# A nanobody on the helical face of a DUF6471 domain

The surface covered by this nanobody was a largely polar patch on a DUF6471 domain-containing protein from Pseudomonadota. Helices presented asparagines, lysines, an arginine and an exposed leucine, with loop residues at the margins. All structures and outcomes described here were computed from models of the interface, and none was measured.

Target sequence: MAAKGKDWKAKVKGTLKAELKRQGLSYADLAERLSAIGVKDNELNIKNKINRGTFTAIFLFQCLEAIGCRTIHLENL

Starting nanobody: QVQLQESGGGLVQPGGSLRLSCAASGSVSKIYFVGWYRQAPGKQREPVAISFDEDDTDYAEPVKGRFTISRDNAQNKVYLQMNSLKPEDTAVYYCWLYQDDSDSESWGQGTQVTVSS

Structure prediction before any mutation:
Amino acid sequence: MAAKGKDWKAKVKGTLKAELKRQGLSYADLAERLSAIGVKDNELNIKNKINRGTFTAIFLFQCLEAIGCRTIHLENL
Amino acid sequence: QVQLQESGGGLVQPGGSLRLSCAASGSVSKIYFVGWYRQAPGKQREPVAISFDEDDTDYAEPVKGRFTISRDNAQNKVYLQMNSLKPEDTAVYYCWLYQDDSDSESWGQGTQVTVSS
């Protein structure tokens, strides 16, 4: 049974996916930007990692840094 | 738990085609990611094709336009149609399934695909 209330996996991956969409960035674009800051991985692995939503906070911050995102807004959830 | 069994591998000439099949059994949920990975000798296992849902599939760049993943949710089967095969496609191909609700990952035992004259 899915727990009532917050689905944190959905919230975390949704935040990252929404920012990528807002900036018009593909997973190929993200992979290139991650590589530019020394985080090497292929596009399909990155897409899978994001869609599973179980990525580390380290990976999240690497993505935000790579795409130049300086703020995220945590609403009352 | 989910058990995965691949079939359809074999030896094929360059330019040929193969169709891999994967049967899933056990407690398969209604929503899952399913795909194919491959591992060539001396290389890391890499994703080839992943279906995240019926309308969201993606492919590794080297196989785009040549490989097609499809799924039969009613029978819990997944397929990989491999066309225009090249020697560099030679690898052990693994069926992979991920169930989001249980955060569980399953792998098949692999099927060998060899592309050689």

Numbering runs sequentially along each chain and follows no antibody scheme. Each mutant was made from, and compared with, the best design so far, called the working design.

## The CDR contacts around target L44 and K9

The first mutant was I50→V/F52→M/Y59→H, all in CDR2. I50 had rested on target L44 and N48, F52 had covered both along with K47 and N51, and Y59 had only grazed L44. The combination was computed to be strongly unfavorable. No reliable complex emerged, perhaps because a shorter side chain and the loss of a flat ring left the helix poorly covered.

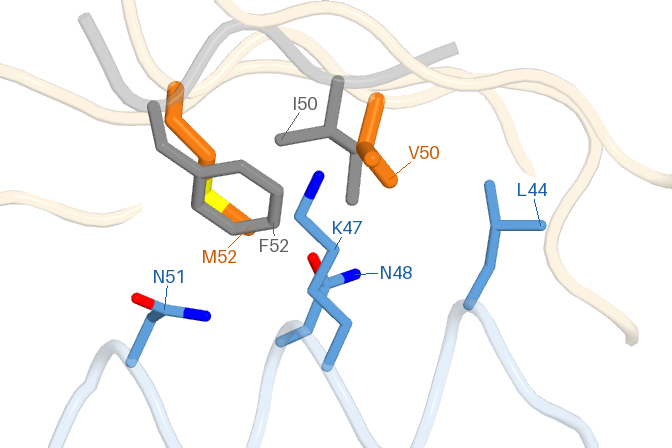
F52→M and I50→V beside target L44, K47, N48 and N51, with old side chains gray, new ones orange and target residues blue. These views use one predicted model apiece and draw its polar contacts as dashes; a bond that most other predictions lack is treated as absent in the text.

Next came F33→L/Y98→E/D100→E/D103→N. F33 had lain against target N51 and R52, and Y98 against R52. Y98 and D100 had hydrogen-bonded to target K9, D100 also forming a salt bridge, while D103 had brushed K9 and T54. The computed effect was highly unfavorable. The binder's position became uncertain, so added negative charge was apparently not enough for this basic patch.

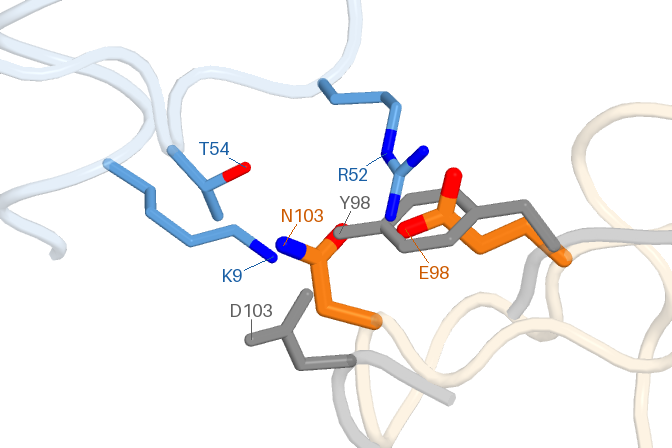
D103→N and Y98→E, overlaid on the earlier pose, near target K9, R52 and T54.

D58→S replaced a CDR2 aspartate that had formed a salt bridge with target K47 but also sat near the like charge of target E43. It was computed to be favorable and entered the working design. Serine hydrogen-bonded to K47, probably keeping a useful polar contact while relieving the repulsion.

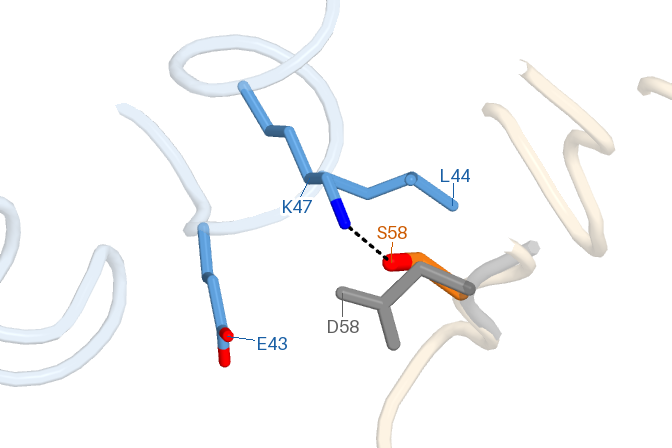
D58→S beside target E43, L44 and K47.

F33→A/Y98→F/D100→S altered both aromatic residues on target R52 and the aspartate paired with target K9. This set was computed to be very unfavorable and gave no dependable pose. Lost packing and lost charge pairing were both plausible causes.

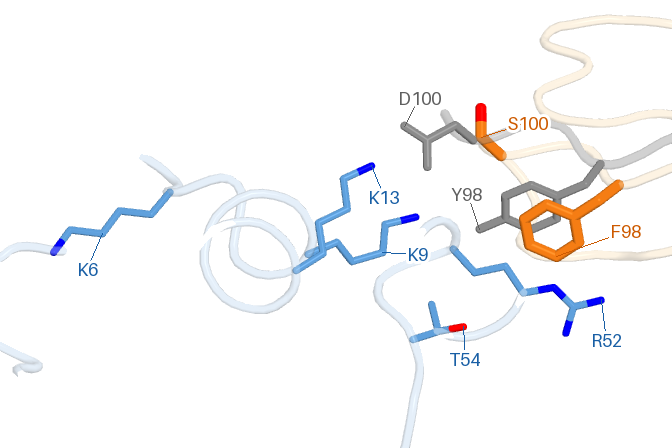
D100→S and Y98→F near target K6, K9, K13, R52 and T54.

## The asparagines N48 and N51 and their surroundings

F33→I exchanged the CDR1 ring that spanned target N51 and R52 for a branched side chain. Alone, it was computed to be unfavorable. Isoleucine reached only N51, and a new contact between binder W96 and R52 apparently failed to compensate.

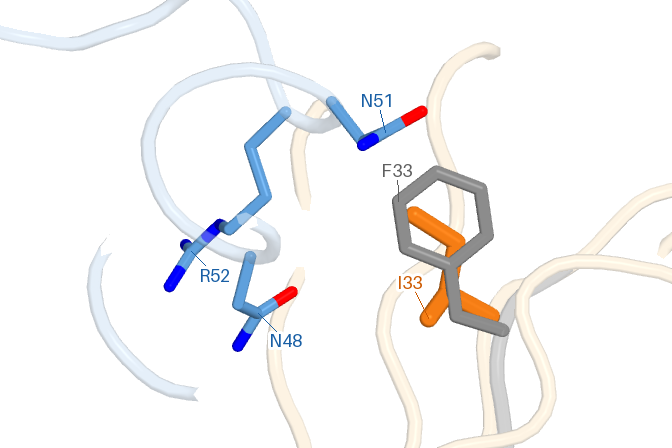
F33→I beside target N48, N51 and R52.

The same mutation returned in F33→I/W96→Y/S102→T. In CDR3, W96 had packed against target N48, and S102 had made no lasting contact. Together they were computed to be favorable, and all three were carried forward. Y96 both packed against N48 and hydrogen-bonded to it, while T102 stayed clear of the target.

Nearby, framework Y37 moved its hydrogen bond from target N48 to N45. Binder S58 gained contact with target L44, F52 lost it, and I50 left N48. Since F33→I alone had been detrimental, the tyrosine, whose hydroxyl suits an asparagine amide, was the likeliest source of the gain, though it was not isolated.

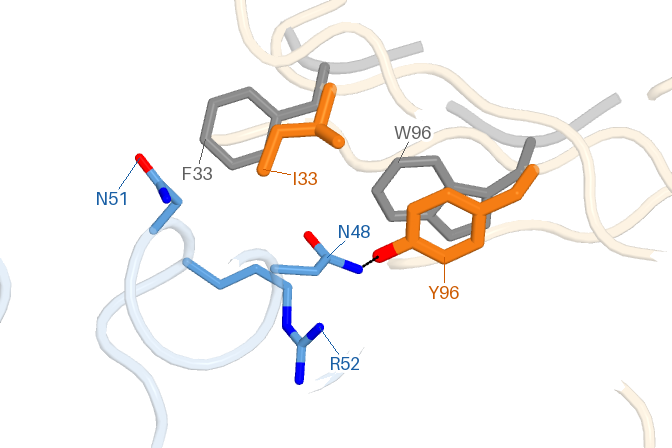
F33→I and W96→Y beside target N48, N51 and R52.

I33→S/S58→I/D103→N involved the contact with target N51, the serine touching target L44 and K47, and an aspartate that by then formed a salt bridge with target K9. The result was computed to be sharply unfavorable. No convincing complex was found, possibly reflecting lost packing at 33 or the missing hydroxyl at 58.

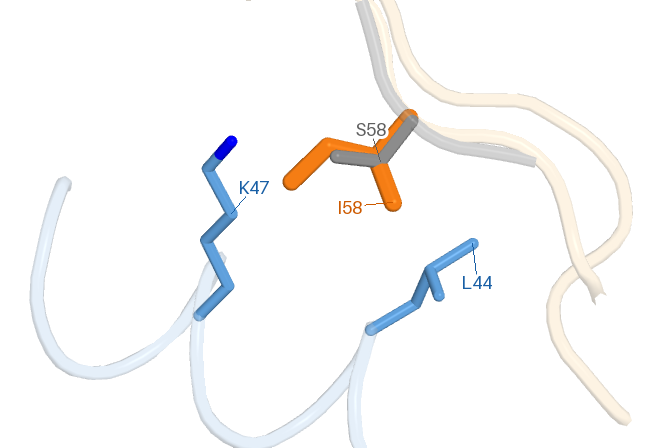
S58→I, overlaid on the earlier pose, beside target L44 and K47.

## CDR3 between target K9 and N48

D103→T changed only that salt-bridging partner of target K9. It was computed to be essentially neutral and was set aside. Threonine hydrogen-bonded to K9, and binder Y37 regained its bond to target N48. A charge at 103 thus seemed dispensable, perhaps because binder D100 already supplied one.

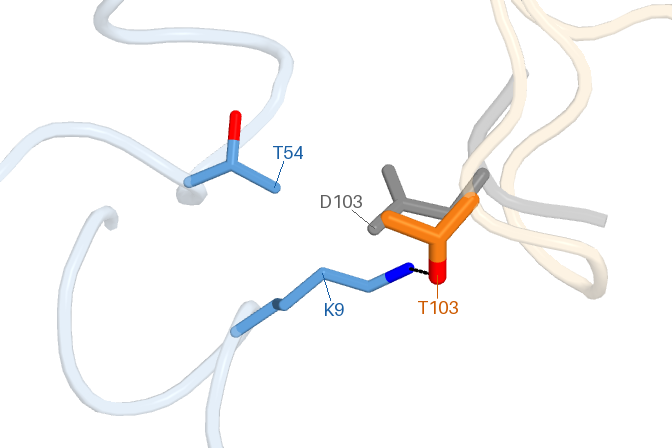
D103→T near target K9 and T54.

Y96→T shortened the residue that lay against target N48 and hydrogen-bonded to it. Even as a single mutation, it was computed to be strongly unfavorable. Threonine made no persistent contact, suggesting that a hydroxyl was of little use without the ring's reach. Binder Y37 and I50 picked up N48, but Y37 lost target N45, P47 lost N42, and E105 lost its packing against R52.

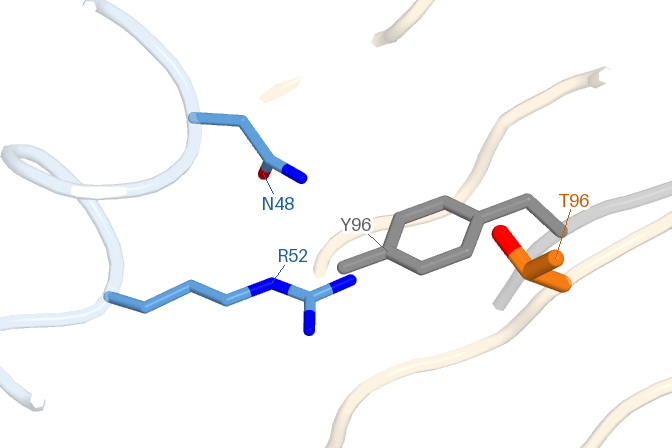
Y96→T beside target N48 and R52.

In I33→L/Y59→I/Y96→A/Y98→Q, the old residues had touched target N51, L44 (faintly), N48, and K9 with R52, respectively. This mutant was computed to be deeply unfavorable and could not be placed with confidence. Truncating Y96 may have been enough, given the threonine result.

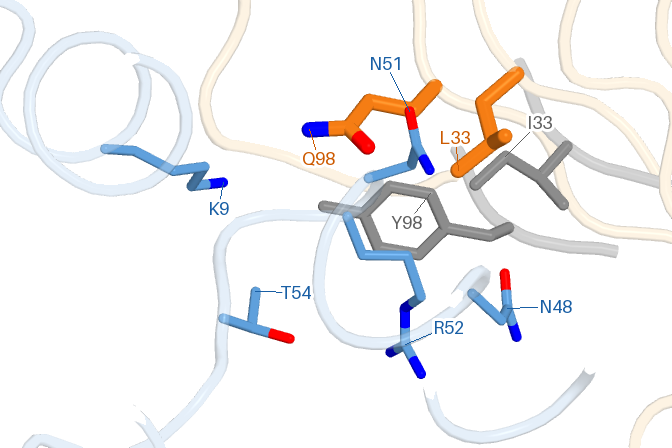
I33→L and Y98→Q near target K9, N48, N51, R52 and T54.

## Across the face from target L44 to R52

I50→L/S58→F/Y98→I/D103→S changed both ends of the interface. I50 and S58 had met target L44, with S58 also bonding to K47, while Y98 had engaged target K9 and R52, and D103 had paired with K9. Computation rated it very unfavorable. The pose was unresolved, and crowding at 58 or loss of the ring at 98 could have contributed.

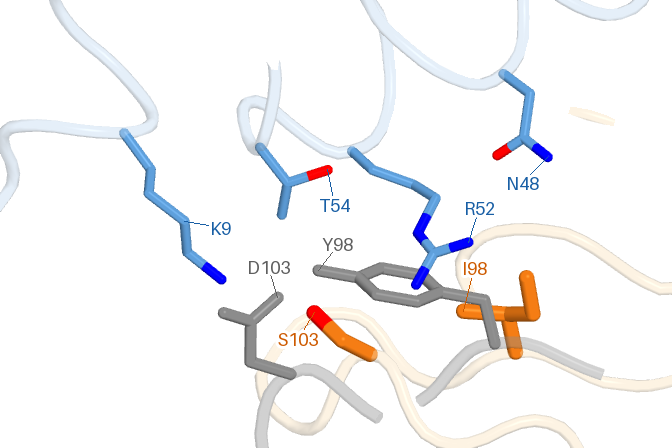
Y98→I and D103→S near target K9, N48, R52 and T54.

I33→W enlarged the side chain resting on target N51. It was computed to be markedly unfavorable. Yet tryptophan touched both N51 and R52 and hydrogen-bonded to N48, while binder I50 gained N48 and S58 lost L44. These contacts did not readily explain the size of the penalty.

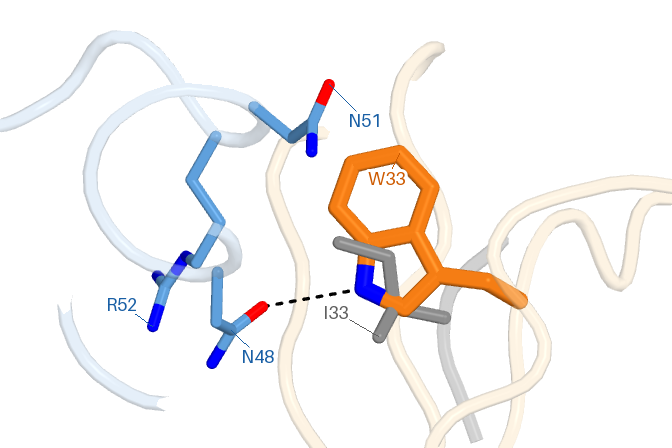
I33→W beside target N48, N51 and R52.

F52→Y/Y96→I/D103→M changed the ring over target K47, N48 and N51, the tyrosine on N48, and the aspartate at K9. The trio was computed to be highly unfavorable. No trustworthy pose was obtained, with the loss of Y96 again a likely cause.

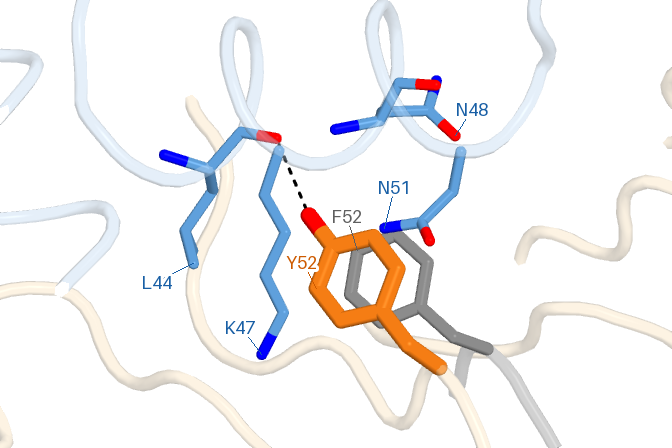
F52→Y beside target L44, K47, N48 and N51.

Y59→S/Y98→R/D100→S/D103→T replaced a marginal neighbor of target L44 and the CDR3 residues bonded to target K9, of which Y98 also lay on R52. Their joint effect was computed to be strongly unfavorable, leaving the binding mode undefined. Removing acids and adding an arginine plausibly made the loop a poor match for a positive surface.

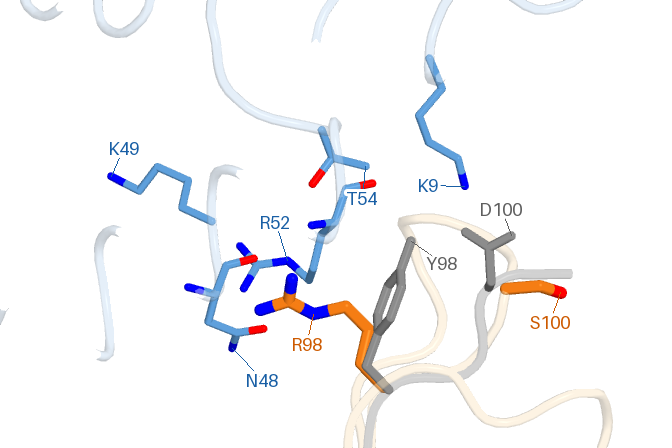
Y98→R and D100→S, overlaid on the earlier pose, near target K9, N48, K49, R52 and T54.

## CDR1 and CDR2 around target N51

The next mutant was I31→L/Y32→D/F52→Y/D103→T. I31 had made no stable contact, and Y32 had skimmed target K13 and N51. F52 had covered target K47, N48 and N51, and D103 had paired with K9. This combination was computed to be favorable and became the working design.

Y52 preserved the ring's packing and added a hydrogen bond to the backbone of target L44. T103 hydrogen-bonded to K9, while L31 and D32 had no lasting contacts. With D103→T neutral alone, the new hydroxyl at 52 was a reasonable but unproven explanation. Its earlier appearance in an unfavorable mutant had coincided with the loss of Y96.

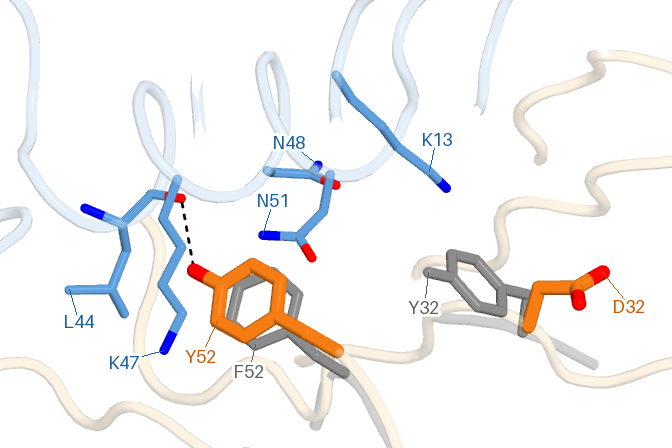
F52→Y and Y32→D near target K13, L44, K47, N48 and N51.

I33→K introduced a charge at the contact with target N51. It was computed to be severely unfavorable. No credible complex formed, perhaps because lysine gave up compact nonpolar packing and brought positive charge near target R52.

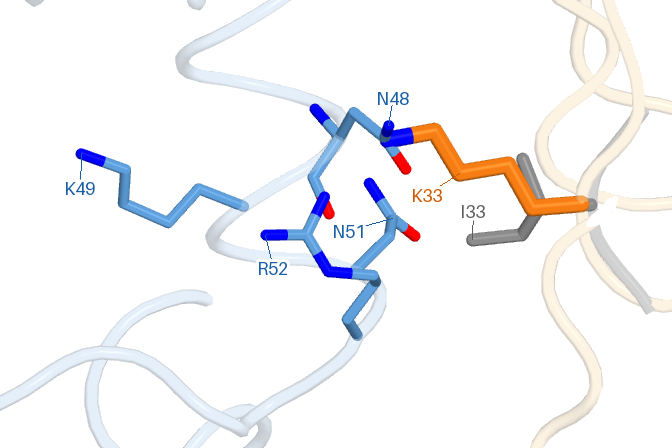
I33→K, overlaid on the earlier pose, near target N48, K49, N51 and R52.

## The interface as a whole

The best design carried I31→L/Y32→D/F33→I/F52→Y/D58→S/W96→Y/S102→T/D103→T. It was computed to be far more favorable than the starting nanobody, with a confidently predicted interface.

Final nanobody: QVQLQESGGGLVQPGGSLRLSCAASGSVSKLDIVGWYRQAPGKQREPVAISYDEDDTSYAEPVKGRFTISRDNAQNKVYLQMNSLKPEDTAVYYCYLYQDDTTSESWGQGTQVTVSS

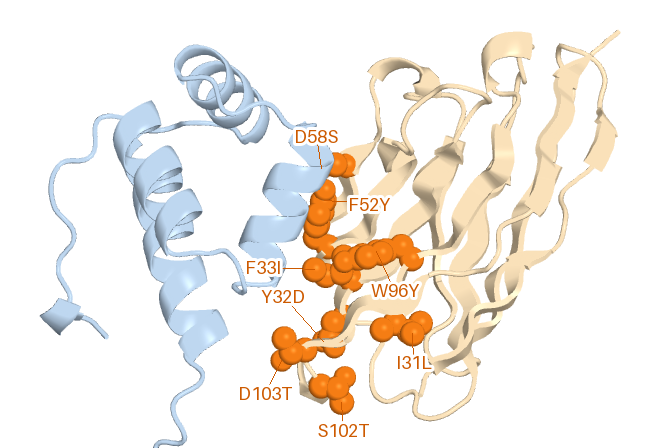
The final complex, with the target pale blue, the binder pale orange and side chains that differ from the start as orange spheres.

The predictions favored tyrosines at binder positions 52 and 96, combining ring packing around target N48 with hydrogen bonds. Binder P47 and I50 covered target L44, and Y37 bonded to target N45. Position 58 was better small and polar than acidic, meeting target K47 without repelling E43. At 33, isoleucine served against target N51 in the company of Y96.

Binder acids D56, D100 and E105 paired with target K47, K9 and R52, respectively, although D100 also lay near target D7. Position 103 accepted a neutral threonine. Y98 lay against target R52 and bonded to its backbone, and every mutant replacing it fared poorly, though none changed it alone. The predictions argued most directly against shortening Y96 or placing tryptophan or lysine at 33, and more tentatively against bulk at 58 or stripping CDR3 of its acids.